# Mutating a minibinder against a bacterial peroxiredoxin

The target was a bacterial thioredoxin-dependent peroxiredoxin.

Target sequence: MTSKLTSGGTLPALTLPLAQGGEITLGKATQPGVWQIVIVYRGLHCPVCNSYLKRLEELREGFAKAGAELVGVSADPLEKAQSMVTNHGLHFPVAYGLSIEQMRELGLYISDPRSAEETDRPFAEPATFAVNADGRLHLIEISNTPFNRADLAELLDTVEWVKENNYPIRGTHL

Starting binder: GLSYRERYARRRERRRERDPAEVRAAFERAARRQGFSIYAMNMNLDQLFMAFADDPETVELLR

Here is the predicted structure of the unmutated complex.
């Protein structure tokens, strides 16, 4: 049974290959004092995901200024993840190859393709995890639909405001 | 000038002011160019906007 991620807890430390080469570990920013924003997307087959990641790229330098690194992640194979990067000129890391087990560890909703034409494997529905500088989950948003996901401009504003005001992690009652 | 966020928000409002048929046709053309025709057939206008608001034809239409 997959349990709900704990607000203020840690994201499972999954190490995944990058479309750009090398690896990244989810839940671990690459620099001290920096947040990691993990954007789980459905895959290259999803037009809303394509648009969303392009918008994320348009906001990337804003996130960097706020002290937040970005990582996109999906169940896509290497070739499709590379296409996502090249088609939209993405400069943030794009991790690929999430397994079903890993998707369950992250608490993600998992969909089967509606047809072989859509895609060739099960994939995660959208999610956003904001991991703060202490490695703790500050924001958790998990969706079962491509049509409801974090508003990226609002997410950026939230990260800026939370950091400037030391707003506490909420949702921690057990 | 206007920021990306402000330009995106203005396109959303202008989409709502335009003839729905004209806007849908533009989104469907964008979908064909990008290889998403099957997806687009089953989307409403808000969903189509989510997918295609930054397509160059859409940007010009909703300027």

None of these binders was made or tested, so every structure and binding effect here is a prediction.

1. The first candidate changed S to N at position 37, Y to D at 39 and M to Q at 50. It was predicted to bind more tightly than the starting binder and became the parent. Loop position 37 made no lasting contact either way, while D39 gave up the tyrosine's contacts with target H45, P47 and E118. In helix 3, Q50 kept a backbone hydrogen bond to target S51 but lost the packing against V48 and F147. Elsewhere, binder M41 reached target P47 and R114, and binder R5 switched its salt bridge from target D157 to D151. That rearrangement may have outweighed the losses.

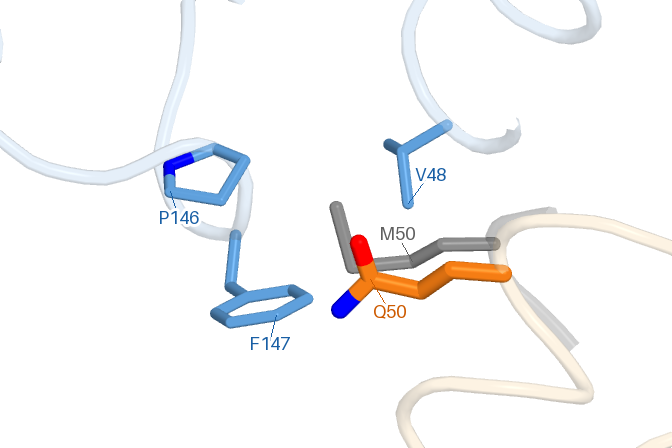
M to Q at position 50 beside target V48, P146 and F147, with the old side chain gray, the new one orange and target residues blue. Here and below, any dashes link polar atoms that lie close in one sampled model; the text follows the consensus of the predictions, so the two can differ.

2. Next came Y to M at position 4 and Q to V at 47. The predicted effect was strongly negative, with no reliable bound structure, so the parent stayed. In helix 1, Y4 had rested against target R55, and in helix 3, Q47 had met target F147. Methionine lacks a flat ring to lay against arginine, and valine may have been too short to reach F147.

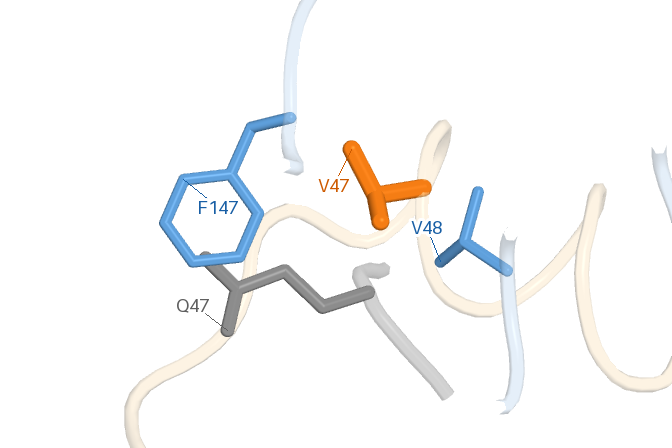
Q to V at position 47, with target V48 and F147.

3. Changing N to D at position 42 and Q to H at 47 was expected to enhance affinity, and both mutations were kept. In the binder's loop, N42 had only grazed target R114, whereas the negatively charged D42 formed a salt bridge with it. H47 preserved the contact with target F147, now using a ring. Binder M43 also shifted from target P47 to F147, and M41 lost its hydrogen bond to R114. The salt bridge was a plausible source of the gain, though neither mutation was tried alone.

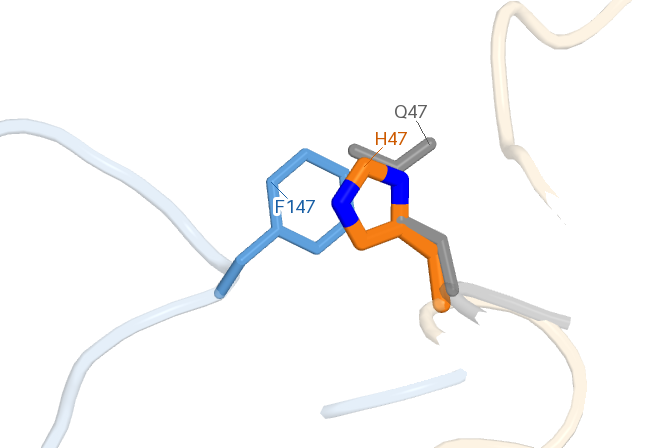
Q to H at position 47, with target F147.

4. This candidate combined D to T at position 42, A to T at 51 and F to L at 52. It was predicted to bind far more weakly and was dropped, having no convincing placement on the target. Threonine could not supply D42's charge. In helix 3, A51 had nestled against target P47 and V48, with F52 also on P47, so these mutations may have spoiled a close hydrophobic fit.

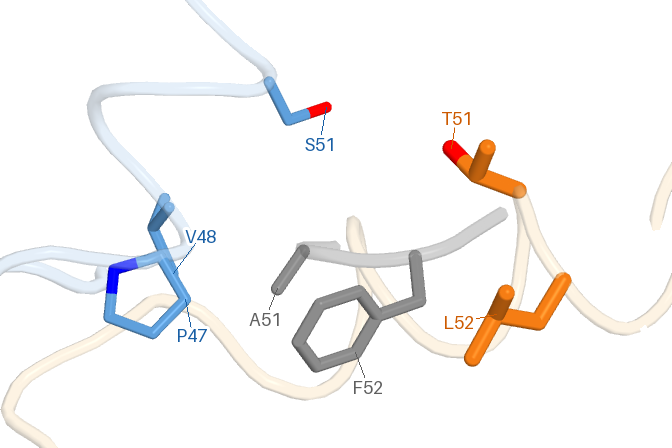
A to T at position 51 and F to L at 52, overlaid on the parent's pose, with target P47, V48 and S51.

5. F to V at position 36 was paired with D to E at 42. The pair was expected to reduce affinity sharply and was discarded. Loop residue F36 had covered target H45, C46, P47 and N50, a surface probably too broad for valine. Glutamate kept the charge facing target R114 but added length. With the complex uncertain, neither change could be singled out.

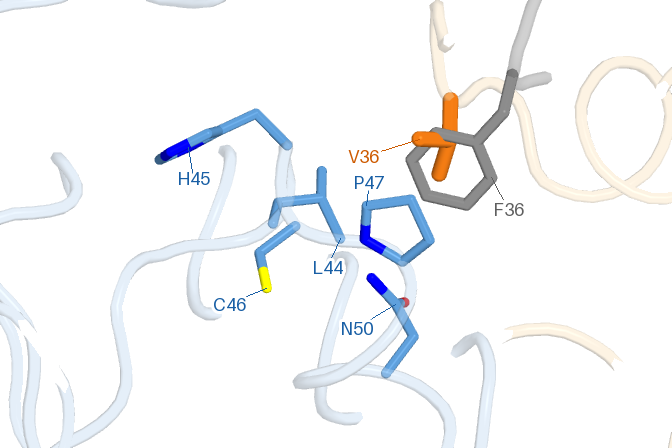
F to V at position 36, with target L44, H45, C46, P47 and N50.

6. The same positions changed again, F to S at 36 and D to H at 42. Predicted binding was much weaker, with no dependable pose, and the parent stood. Small, polar serine offered little to replace F36's hydrophobic surface, and histidine removed the negative charge that had paired with target R114.

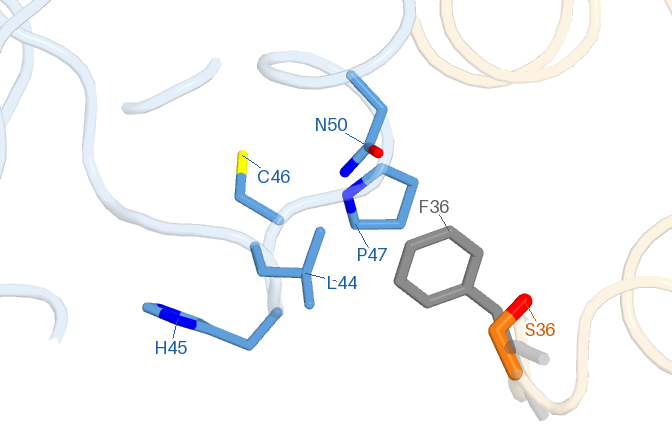
F to S at position 36, overlaid on the parent's pose, with target L44, H45, C46, P47 and N50.

7. For Y to D at position 4, Q to N at 34 and F to W at 52, the predicted effect was heavily negative. No clear binding mode emerged, and none was kept. Q34, in helix 2, had made no persistent contact, making the other sites likelier causes. Aspartate removed the ring beside target R55, and tryptophan may have been too bulky against target P47.

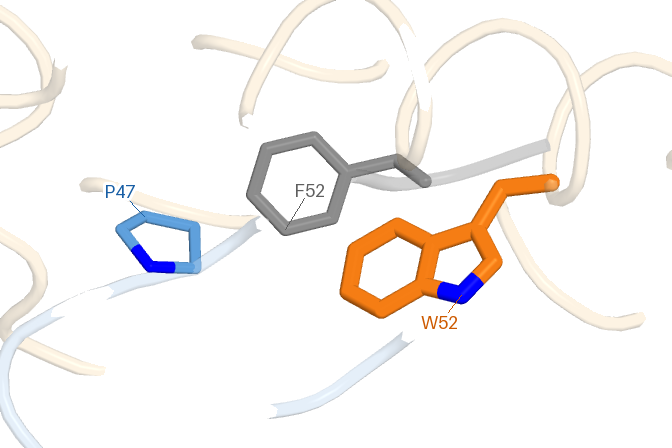
F to W at position 52, overlaid on the parent's pose, with target P47.

8. Another candidate carried M to I at both 41 and 43, plus A to G at 51. It was expected to reduce affinity greatly and was set aside without a trustworthy complex. The loop methionines had touched target P47 and F147, respectively, and branched isoleucine may have fitted less readily than their flexible chains. Glycine removed the methyl group against target P47 and V48, and it also tends to loosen helices.

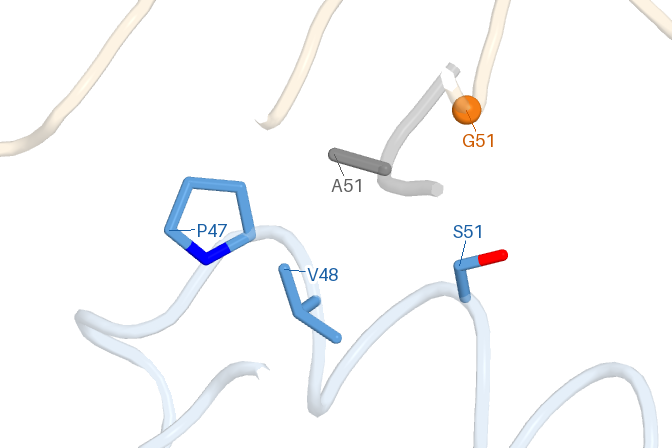
A to G at position 51, overlaid on the parent's pose, with target P47, V48 and S51.

9. In helix 1, R became N at position 5 and Y became R at 8. The predicted effect was positive, making this the new parent. By this stage, R5 only brushed target D151, A153, E154 and D157, while the shorter N5 formed a hydrogen bond to D151. Y8 no longer held its original contact with target R55, and R8 made no lasting contact either. A well-placed neutral donor may have suited this acidic patch better than a long, mobile cation.

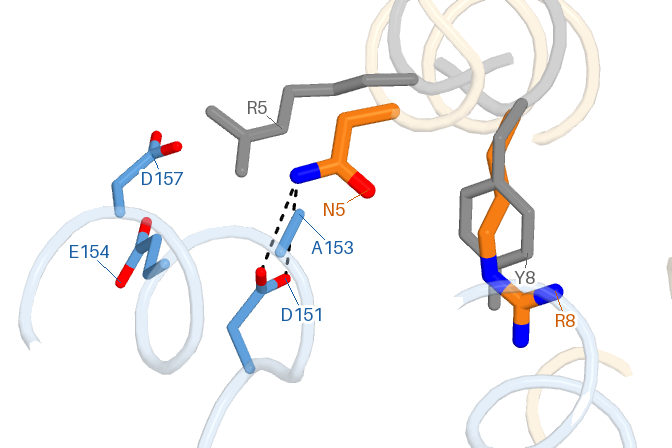
R to N at position 5 and Y to R at 8, with target D151, A153, E154 and D157.

10. Y to D at position 4 returned, alongside M to L at 43. The candidate was predicted to bind much more weakly, its pose was unresolved, and it went no further. M43 had only skimmed target P47, V48 and F147 in this parent. Losing Y4's packing against target R55 was therefore a reasonable suspect, although leucine could have disturbed the loop.

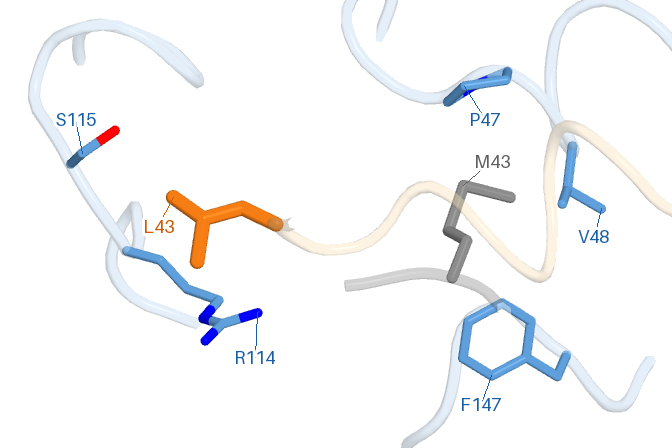
M to L at position 43, overlaid on the parent's pose, with target P47, V48, R114, S115 and F147.

11. R to M at position 15, A to G at 53 and R to Q at 63 were together expected to enhance affinity, and all were carried forward. None of these sites, in helix 1, the loop after helix 3 and the tail, consistently touched the target before or after. Binder M43 regained its packing against target P47, but the contacts did not explain how the mutations helped.

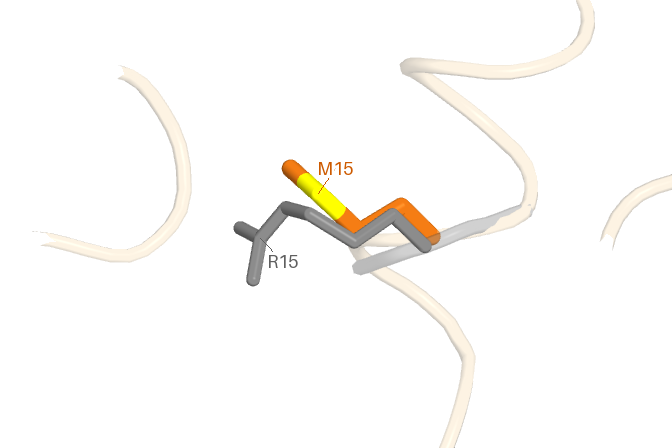
R to M at position 15, with no target residue near enough to draw.

12. With Y to F at position 4 and F to I at 52, predicted affinity fell steeply, so the parent was retained. F4 still lay against target R55, but I52 lost the contact with target P47. Binder N5 also lost its bond to target D151, while F36 slipped off C46 and M43 off P47. This suggested that F52's ring helped seat the wider interface, though the missing tyrosine hydroxyl could have mattered too.

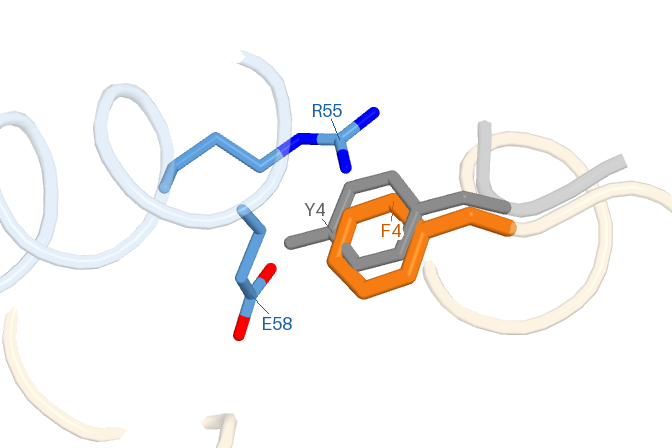
Y to F at position 4, with target R55 and E58.

13. The next mutations were N to E at position 5 and M to Q at 43. Their predicted effect was severely negative, and both were rejected. No credible complex remained, but glutamate would have brought a negative charge near target D151, where N5 had donated a hydrogen bond. Glutamine also made the side chain facing hydrophobic target P47 more polar.

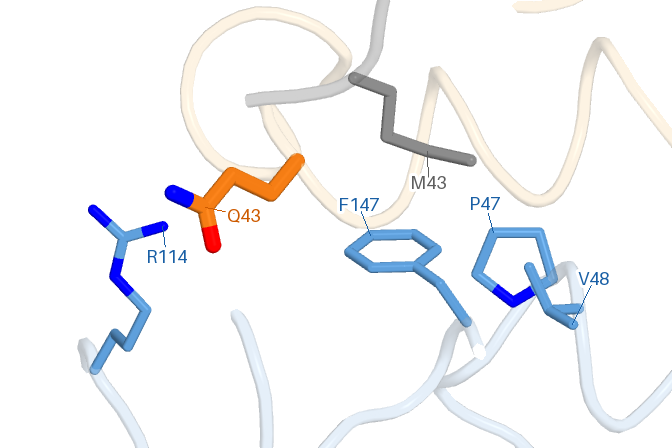
M to Q at position 43, overlaid on the parent's pose, with target P47, V48, R114 and F147.

14. This candidate took Y to A at position 4, F to Y at 36 and A to V at 51. It was expected to reduce affinity markedly and, lacking a well-defined pose, was not pursued. Alanine removed the ring against target R55. The other mutations added a hydroxyl near target H45 through N50 and bulk against P47 and V48, either of which might have crowded the interface.

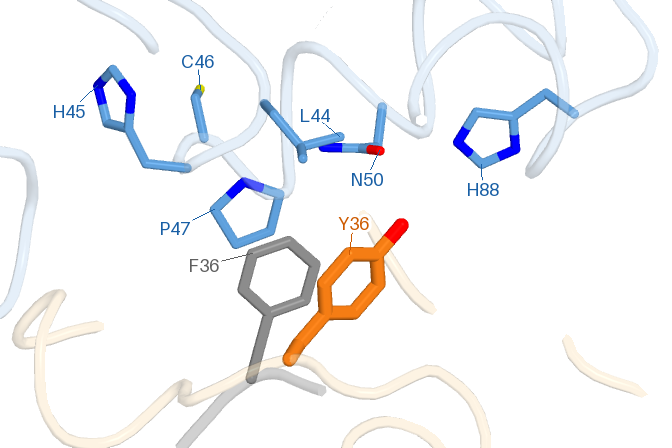
F to Y at position 36, with target L44, H45, C46, P47, N50 and H88.

15. F to A at position 36 came with H to R at 47 and Q to I at 50. Far weaker binding was predicted, with no reliable arrangement, and the parent remained. Alanine stripped away F36's ring, and arginine replaced the ring against target F147. In this parent, Q50 lay against target V48 and F147 and hydrogen-bonded to F147's backbone, a bond that isoleucine's side chain could not make.

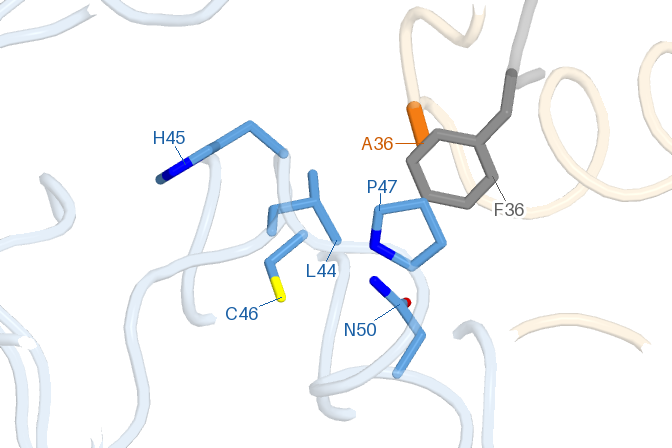
F to A at position 36, with target L44, H45, C46, P47 and N50.

16. H to F at position 47 and A to D at 51 were expected to reduce affinity substantially, and neither was adopted. The bound structure was again uncertain. Phenylalanine could plausibly have met target F147 as histidine had, so the likelier problem was a charged aspartate pressed against hydrophobic target P47 and V48.

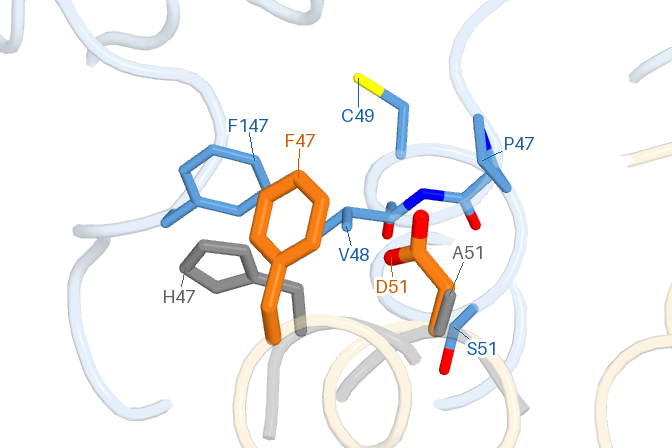
H to F at position 47 and A to D at 51, overlaid on the parent's pose, with target P47, V48, C49, S51 and F147.

The best design was candidate 11, which combined the mutations from candidates 1, 3, 9 and 11. It was predicted to bind far more tightly than the starting binder, with a confidently modelled interface.

Final binder: GLSYNERRARRRERMRERDPAEVRAAFERAARRQGFNIDAMDMNLDHLFQAFGDDPETVELLQ

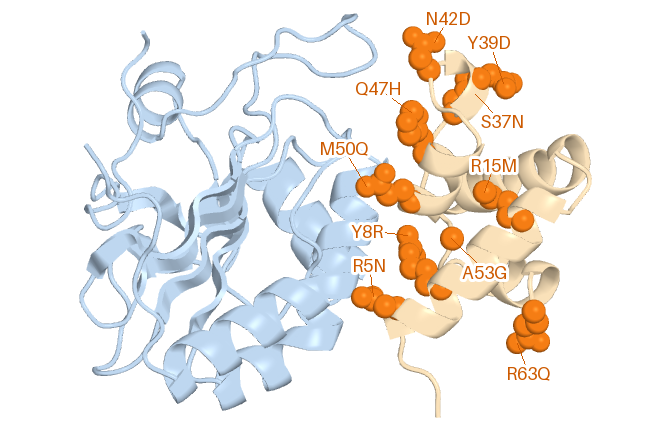
The final complex, with the target pale blue, the binder pale orange and side chains that differ from the start as orange spheres.

The predictions favored close hydrophobic cover around target P47: phenylalanines at binder positions 36 and 52, flexible methionines at 41 and 43, and a small alanine at 51. Beside target F147, they favored histidine at 47 and a glutamine at 50 that could both pack and hydrogen-bond. Around this core, binder Y4 lay against target R55, N5 bonded to D151, and D42 paired with R114.

Mutations always came in groups, so individual preferences remain inferences. With that caveat, the predictions argued against replacing the rings at binder positions 4, 36 and 52, changing the size of A51, giving up aspartate at 42, or placing negative charge near target D151 or the hydrophobic P47 and V48 patch.